Engineer: The target is a pentapeptide repeat-containing protein from Wenyingzhuangia.

Target sequence: MEDYFDEVVFTHKDFLYKEFPKGEYEQCTFQNVDFLNANLTKCTFIDCDFVDCNFSNAKLRDVTFINANFSNCKMLGMHFNECNSFGFSMSFENCQLNDSSFYQVQLKGTKFVNSKLVSVDFSKADLTNAILSQCDLLNATFEQTLLVHTDFRTSVHYNINPEKNNIKGAKFSLSSVAGLLNVYKIAIDETS

Starting minibinder: MATNEELYDRVHEMLKNKLEPKDRLKFLFEFIEENKGVLDEELKEEIKEYIEFFKKRFKRRISK

Backbone model:
């Protein structure tokens, strides 16, 4: 049996003592909902907004996300690589995504805005035309990643080996472009 | 002519907007017709899967 919710606004009170209802959520808003340790396996979210939510340690196996938008969410250690690839699309603003995995995930045109991406695994992901605006990418992993036209101009602390990633047309700020040069073990004088 | 990458991107850009199922279906049917003969088999099958997916949602919405 599969529940269906359409244009519903959920708050923290809707899930206080109960297992999260398995089913489909279309054009729903989740405001200040605690998904800590929630089992979202095989749920479907279409055109949903998640605001001020905590997803840390939530189970995402076979979850379908079609146009899922996260704002001010805590999403530590998320395994987005386990999501259903069907229609996978999302955006993040003011989110904490540290230690999450986007291994082999399609992220074309995805927007990450003002978000913490510390130690995120982007290996083999497709970030073509993605925009990473004002993000902290300390220890984020880029290995065999498509970064074609990816916009890093306002992001910091990235370490991207240009010989192991496709950076054709990617955009960087002069102040942080040294993050492409760490593989060469060179000295860079920032006072010149 | 549009490349397979460009055609793929157009479908996925549609998915990034809030749209009613009927409007997504309209896009997908028109997209197949406009690009008949140039869609590779993989993308064509993906589009068919989206059509079936959104048909189910459309039927559910009109039955409310």
């Amino acid at each position: 049996m599969e529940d269906y919710f359409d244009e519903v606004v959920f708050t923290h009170k809707d899930f206080l003592y109960k297992e999260f209802p398995k089913g489909e959520y279309e054009q729903c808003t989740f405001q200040n909902v605690d998904f800590l340790n929630a089992n979202l396996t095989k749920c479907t979210f279409i055109d949903c907004d998640f605001v001020d939510c905590n997803f840390s340690n939530a189970k995402l196996r076979d979850v379908t996300f079609i146009n899922a938008n996260f704002s001010n969410c805590k999403m530590l250690g998320m395994h987005f690589n386990e999501c259903n690839s069907f229609g996978f699309s999302m955006s993040f603003e003011n989110c904490q995504l540290n230690d999450s995995s986007f291994y082999q995930v399609q992220l074309k045109g995805t927007k990450f805005v003002n978000s913490k991406l510390v130690s995120v695994d982007f290996s083999k992901a497709d970030l073509t035309n993605a925009i990473l605006s004002q993000c902290d990418l300390l220890n984020a992993t880029f290995e065999q990643t498509l970064l074609v036209h990816t916009d890093f101009r306002t992001s910091v602390h990235y370490n991207i080996n240009p010989e192991k990633n496709n950076i054709k047309g990617a955009k960087f700020s002069l102040s942080s472009v040294a993050g492409l040069l760490n593989v060469y073990k060179i000295a860079i004088d920032e006072t010149s | 002519m549009a490349t397979n990458e460009e055609l793929y991107d157009r479908v996925h850009e549609m998915l990034k907007n809030k749209l009613e199922p009927k409007d997504r279906l309209k896009f997908l049917f028109e997209f197949i017709e406009e690009n008949k003969g140039v869609l590779d088999e993989e993308l064509k099958e993906e589009i068919k899967e989206y059509i079936e997916f959104f048909k189910k949602r459309f039927k559910r919405r009109i039955s409310k």

Analyst: All structures and outcomes here are computed from predicted interfaces, not measured.

Engineer: Take E5R, R24E and R60N. The binder's Glu5, Arg24 and Arg60 form salt bridges with the target's Lys108, Asp47 and Glu24, respectively. Does this variant gain or lose affinity?

Analyst: It loses a great deal of predicted affinity, with no reliable placement on the target. Reversing or removing those charges probably disrupts the pairings, though no single mutation can be blamed.

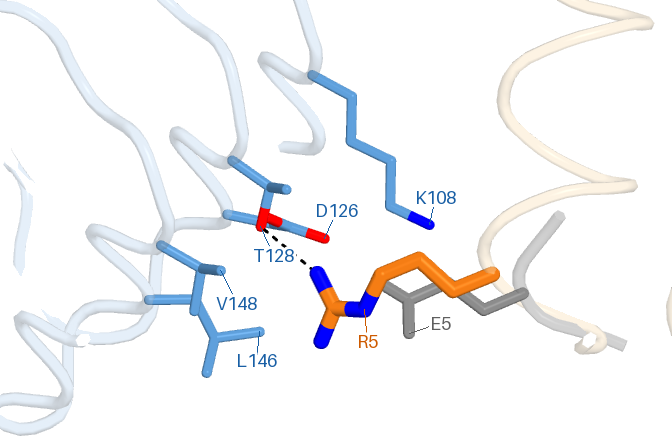
E5R near target Lys108, Asp126 and Thr128, with the old side chain gray, the new one orange and target residues blue. In every panel, a dashed line is a polar contact in that particular model; the text goes by what most predictions agree on, which may be fewer bonds.

Engineer: Binder His12 grazes target Gln106, while loop residue Asn17 grazes Asp47 and Asn67, and Lys18 rests against Asp47. Do H12R, N17Q and K18R undermine the running best, still the starting design?

Analyst: No, they improve predicted binding and carry forward. Arg12 lies against target Lys108 despite their like charges, Gln17 changes little, and Arg18 contacts target Gln27 and hydrogen-bonds to Asp47's backbone. The arginines' reach may help, but the credit is shared.

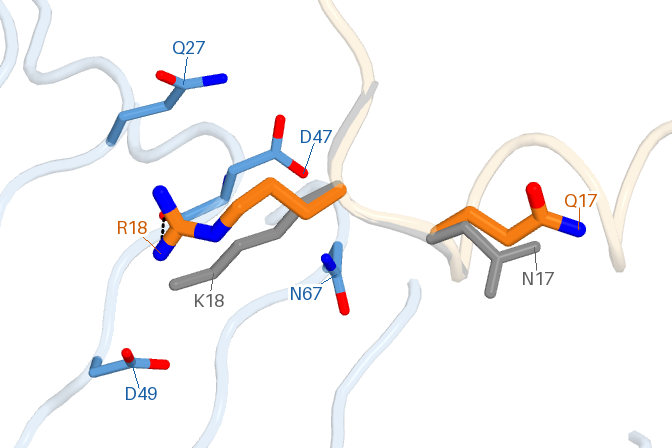
K18R and N17Q near target Gln27, Asp47 and Asn67.

Engineer: Binder Asp9 and Arg12 meet target Lys108, and Phe53 in helix 3 covers Ile46, Ile66 and Phe86. Is the D9W, R12Q, F53I variant a stronger binder?

Analyst: No, it is predicted to be far weaker, and the pose shifts. Trp9 touches Lys108 without a salt bridge, Gln12 disengages, and Ile53 reaches only Phe86. Lost charge pairing and hydrophobic coverage may both contribute.

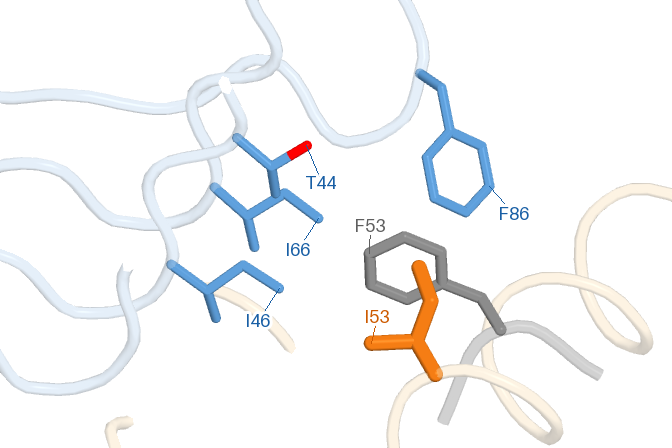
F53I near target Ile46, Ile66 and Phe86.

Engineer: Binder Glu5 and Asp9 pair with target Lys108, and Arg60 with Glu24. Where does the E5S, D9G, R60P variant land?

Analyst: Far below the running best in the predictions, with no trustworthy pose. The charged partners are gone, and glycine and proline may also destabilize the helices.

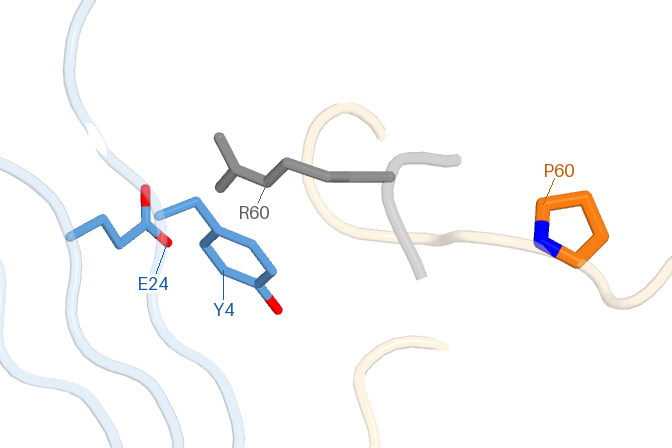
R60P near target Tyr4 and Glu24, with the variant laid onto the earlier design's pose.

Engineer: Binder Glu20, in a loop, sits near the like-charged target Glu7, and Arg60 contacts Tyr4 and Glu24. Do E20I and R60E leave binding better or worse?

Analyst: Much worse, as modelled. Ile20 only brushes target Gln27. Glu60 still meets Tyr4 but puts a negative charge beside Glu24, which probably outweighs any relief at position 20.

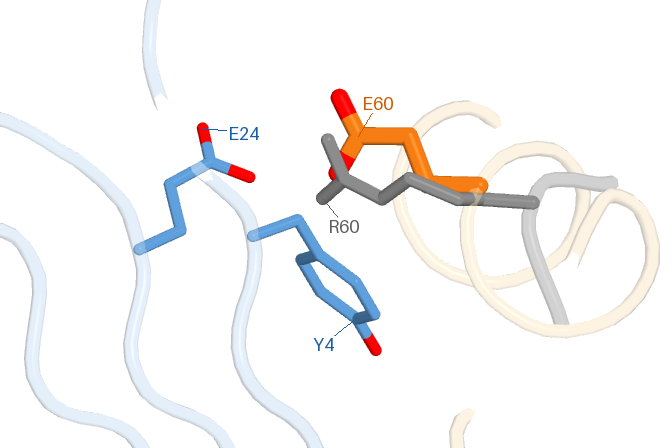
R60E near target Tyr4 and Glu24.

Engineer: Binder Arg61, late in helix 3, forms salt bridges with target Asp6, Glu7 and Glu26. Does R61K leave binding unchanged?

Analyst: Yes, predicted binding is about the same, so the running best stays. Lys61 gives up Glu7 but holds Asp6 and Glu26, suggesting that either positive side chain suits this acidic patch.

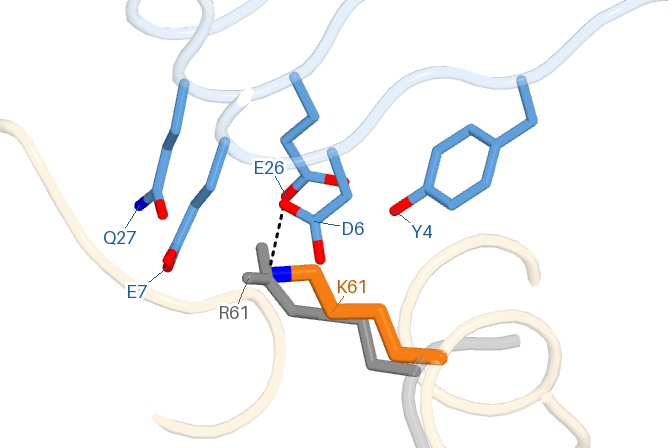
R61K near target Asp6, Glu7 and Glu26.

Engineer: Binder Lys16, in helix 1, hydrogen-bonds to the backbone of target Lys108 and Gly109. Does K16M gain or lose affinity?

Analyst: It gains predicted affinity and becomes the running best. Met16 settles against Gly109, while binder Arg12 now hydrogen-bonds to the backbone of target Phe88 and Lys108. Removing a positive charge near Lys108 may let Arg12 sit more favorably.

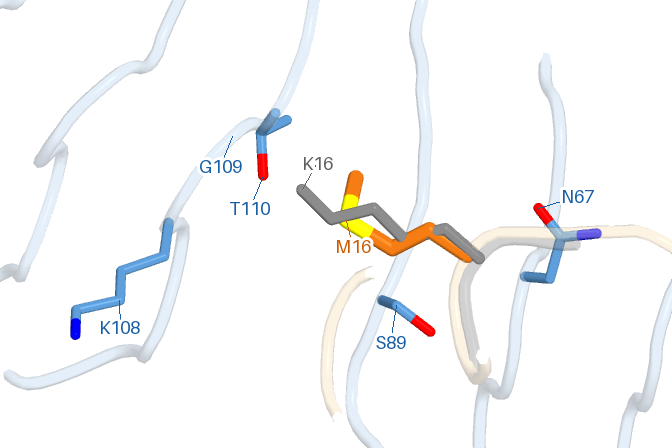
K16M near target Lys108, Gly109 and Thr110.

Engineer: Binder Arg18 touches target Gln27 and Asp47, hydrogen-bonding to the latter's backbone. Does R18K undermine that?

Analyst: It keeps pace in the predictions and isn't adopted. Lys18 retains the packing and trades the hydrogen bond for a salt bridge with target Asp49, apparently an even exchange.

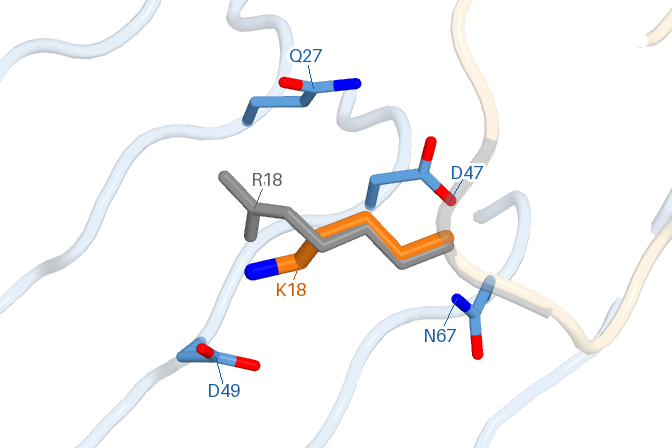
R18K near target Gln27, Asp47 and Asp49.

Engineer: Binder Glu5 now just grazes target Lys108, Gln17's backbone hydrogen-bonds to Asn67, and Tyr50 in helix 3 covers Phe86 and Gly87. Is the E5A, Q17R, Y50N variant stronger?

Analyst: No, far weaker by prediction. Ala5 makes no lasting contact, Arg17 keeps the backbone bond, and Asn50 reaches only Phe86. Losing the aromatic ring is a plausible cause, though it isn't isolated.

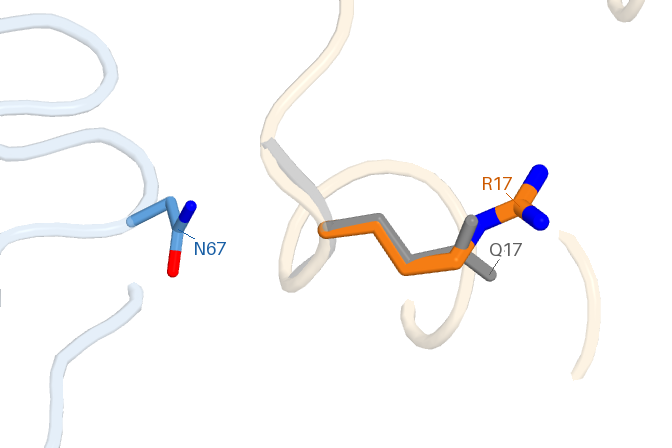
Q17R near target Asn67.

Engineer: With binder Tyr50 on that same target loop and Arg61 at the acidic patch, where does the Y50F, R61S variant land?

Analyst: Below the running best in predicted binding. Phe50 preserves the packing on Phe86 and Gly87, whereas Ser61 loses touch with the target. The missing salt bridges are the likelier cause.

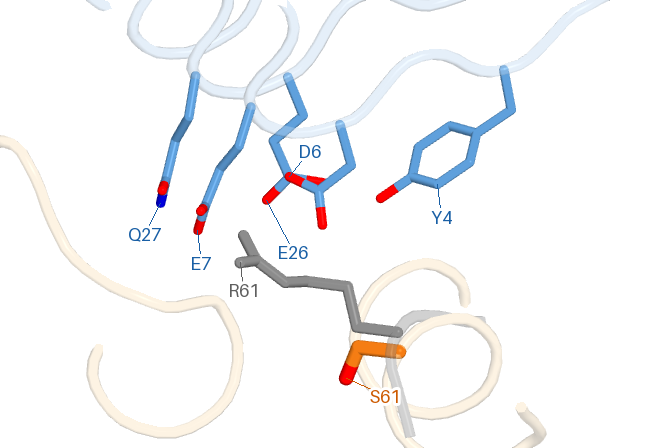
R61S near target Asp6, Glu7 and Glu26.

Engineer: R61P alone replaces the binder arginine paired with target Asp6, Glu7 and Glu26. Is binding better or worse?

Analyst: Worse, as computed. Pro61 merely skims target Tyr4. Proline may distort the helix, but alongside the serine and lysine variants, this points to a need for positive charge.

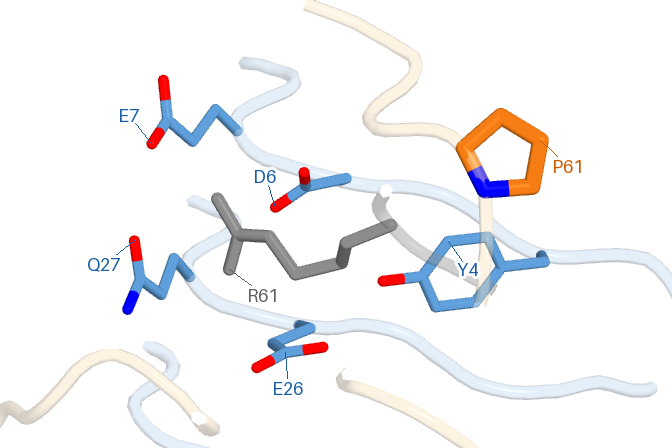
R61P near target Tyr4, Asp6, Glu7 and Glu26.

Engineer: Binder Leu19's backbone hydrogen-bonds to target Gln27 and Asp47, and Arg57 in helix 3 pairs with Glu24. Do L19M and R57M leave binding unchanged?

Analyst: No, predicted binding goes up, and both carry forward. Met19 keeps the backbone bonds. Met57 nestles against target Tyr4, Glu24 and Ile46, while binder Lys56 takes over the salt bridge. Added packing with the charge pairing preserved may explain it, though neither mutation is tested alone.

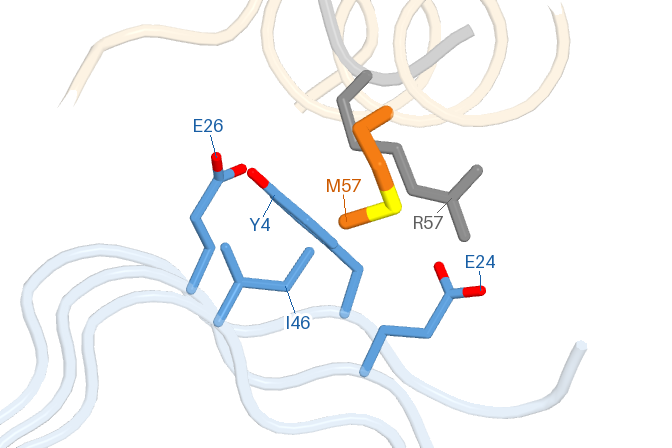
R57M near target Tyr4, Glu24 and Ile46.

Engineer: Ala2, near the binder's N-terminus, has no stable target contact. Does A2P gain or lose affinity?

Analyst: Neither, in the predictions, so it isn't kept. Pro2 also stays off the interface, which probably explains the tolerance.

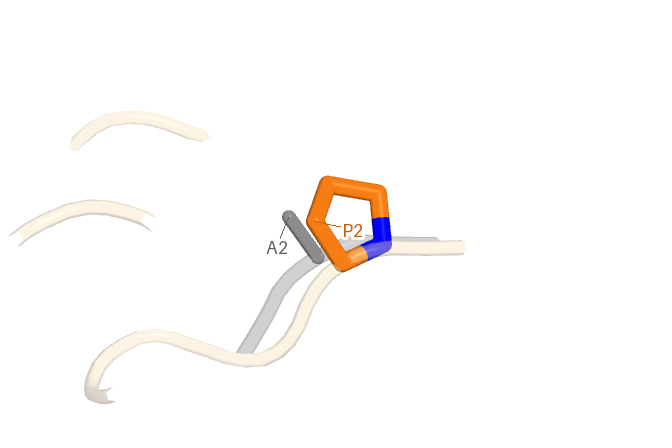
A2P, with no target residue close enough to be drawn.

Engineer: Binder Leu25 in helix 2 and Phe58 in helix 3 have no sustained target contact, while Arg61 engages target Tyr4 and the acidic patch. Do L25V, F58H and R61K undermine the running best?

Analyst: No, predicted binding holds level, and the running best stands. Val25 and His58 remain uninvolved. Lys61 touches Tyr4 and pairs only with Asp6, which seems sufficient here.

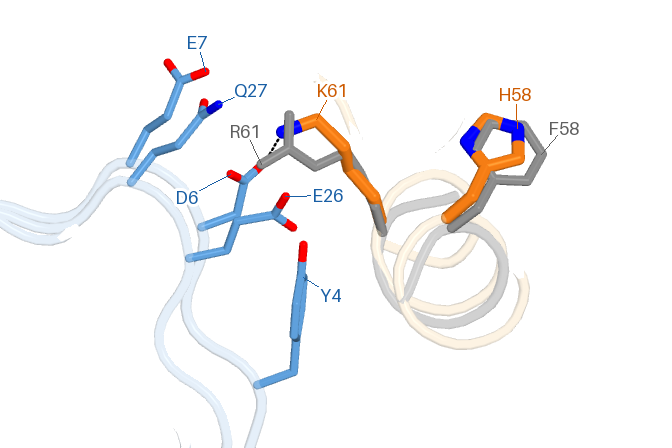
R61K and F58H, with target Tyr4, Asp6, Glu7 and Glu26.

Engineer: Binder Val11 has no steady target partner, Glu49 brushes target Phe86, and Arg61 holds the acidic patch. Is the V11I, E49D, R61K variant stronger?

Analyst: No, it is predicted to be equivalent and isn't adopted. Ile11 and Asp49 remain peripheral on the binder, and Lys61 again pairs with target Asp6. These conservative swaps appear to preserve enough of the interface.

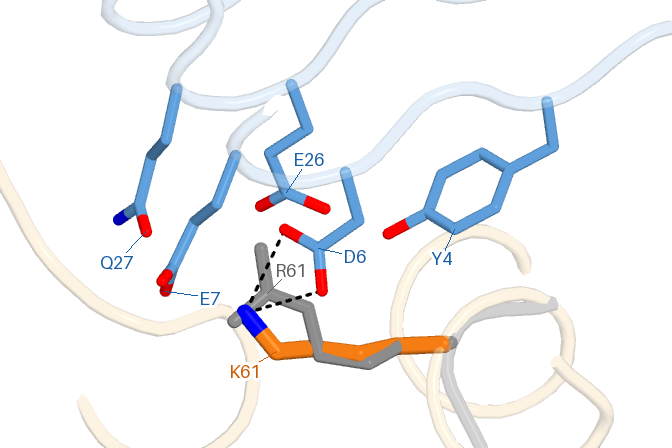
R61K near target Tyr4, Asp6 and Glu26.

Engineer: Binder Phe53 spans target Ile46, Ile66 and Phe86. Where does F53V land?

Analyst: Below the running best in modelled binding. Val53 reaches only Phe86, as isoleucine did earlier. This lone mutation suggests that smaller branched side chains cannot cover the hydrophobic patch.

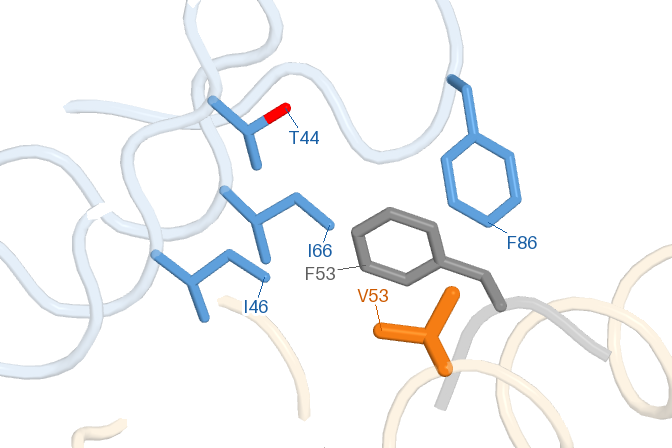
F53V near target Ile46, Ile66 and Phe86.

Engineer: Binder Glu5 pairs with target Lys108, Arg12 hydrogen-bonds to the backbone of Phe88 and Lys108, and Arg18 rests on Gln27 and Asp47. Do E5D, R12I and R18A leave binding better or worse?

Analyst: Far worse, by prediction. Asp5 loses the salt bridge, Ile12 loses the hydrogen bonds, and Ala18 retains only Asp47. All are shorter side chains, so lost reach is a likely cause, though their shares are unknown.

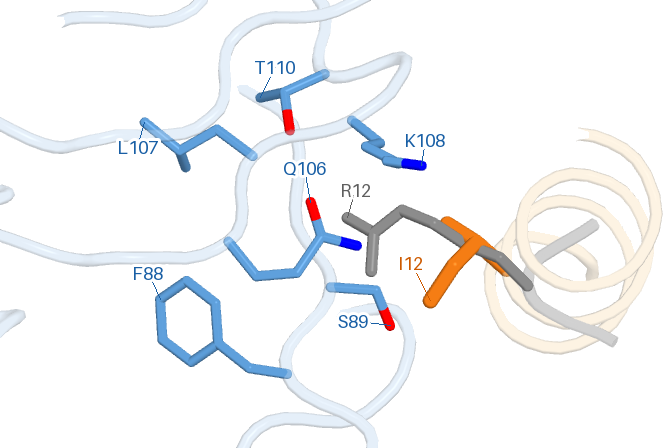
R12I near target Phe88, Gln106 and Lys108.

Engineer: Which design is best overall?

Analyst: The one carrying H12R, K16M, N17Q, K18R, L19M and R57M. It has a confidently modelled interface and is predicted to bind far better than the start.

Final sequence: MATNEELYDRVREMLMQRMEPKDRLKFLFEFIEENKGVLDEELKEEIKEYIEFFKKMFKRRISK

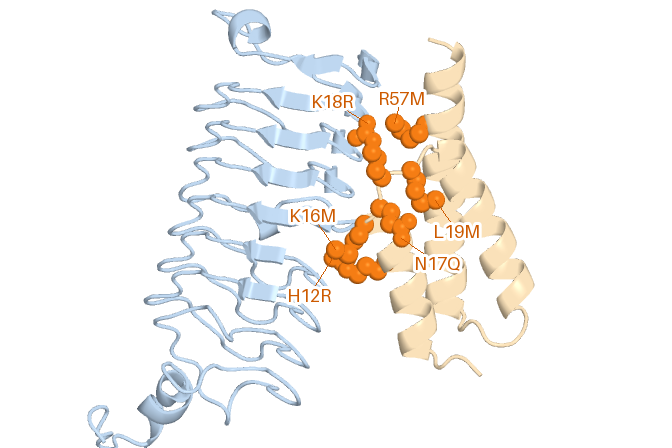
The whole final complex, with the target pale blue, the binder pale orange and side chains that differ from the start as orange spheres.

Engineer: What does this target want from a binder?

Analyst: The predictions favor an aromatic center flanked by matched charges. Binder Phe53 covers target Ile46, Ile66 and Phe86, with an aromatic ring at binder position 50 over Phe86 and Gly87, and Met57 extending the packing toward Tyr4.

The target's acidic Asp6, Glu7, Glu24 and Glu26 favor positive partners: binder Lys56, Arg60, and arginine or lysine at 61. Near target Asp47, the favored design has Arg24 and a long positive side chain at 18. Around target Lys108, it has acidic Glu5 and Asp9, Arg12 reaching the backbone, and methionine instead of lysine at 16.

The predictions argue against shrinking binder Phe53 or removing the positive charge at 61. Less certainly, since those mutations come in groups, they also disfavor reversing paired charges, replacing Arg60, or shortening the side chains at 5, 12, 18 and 50.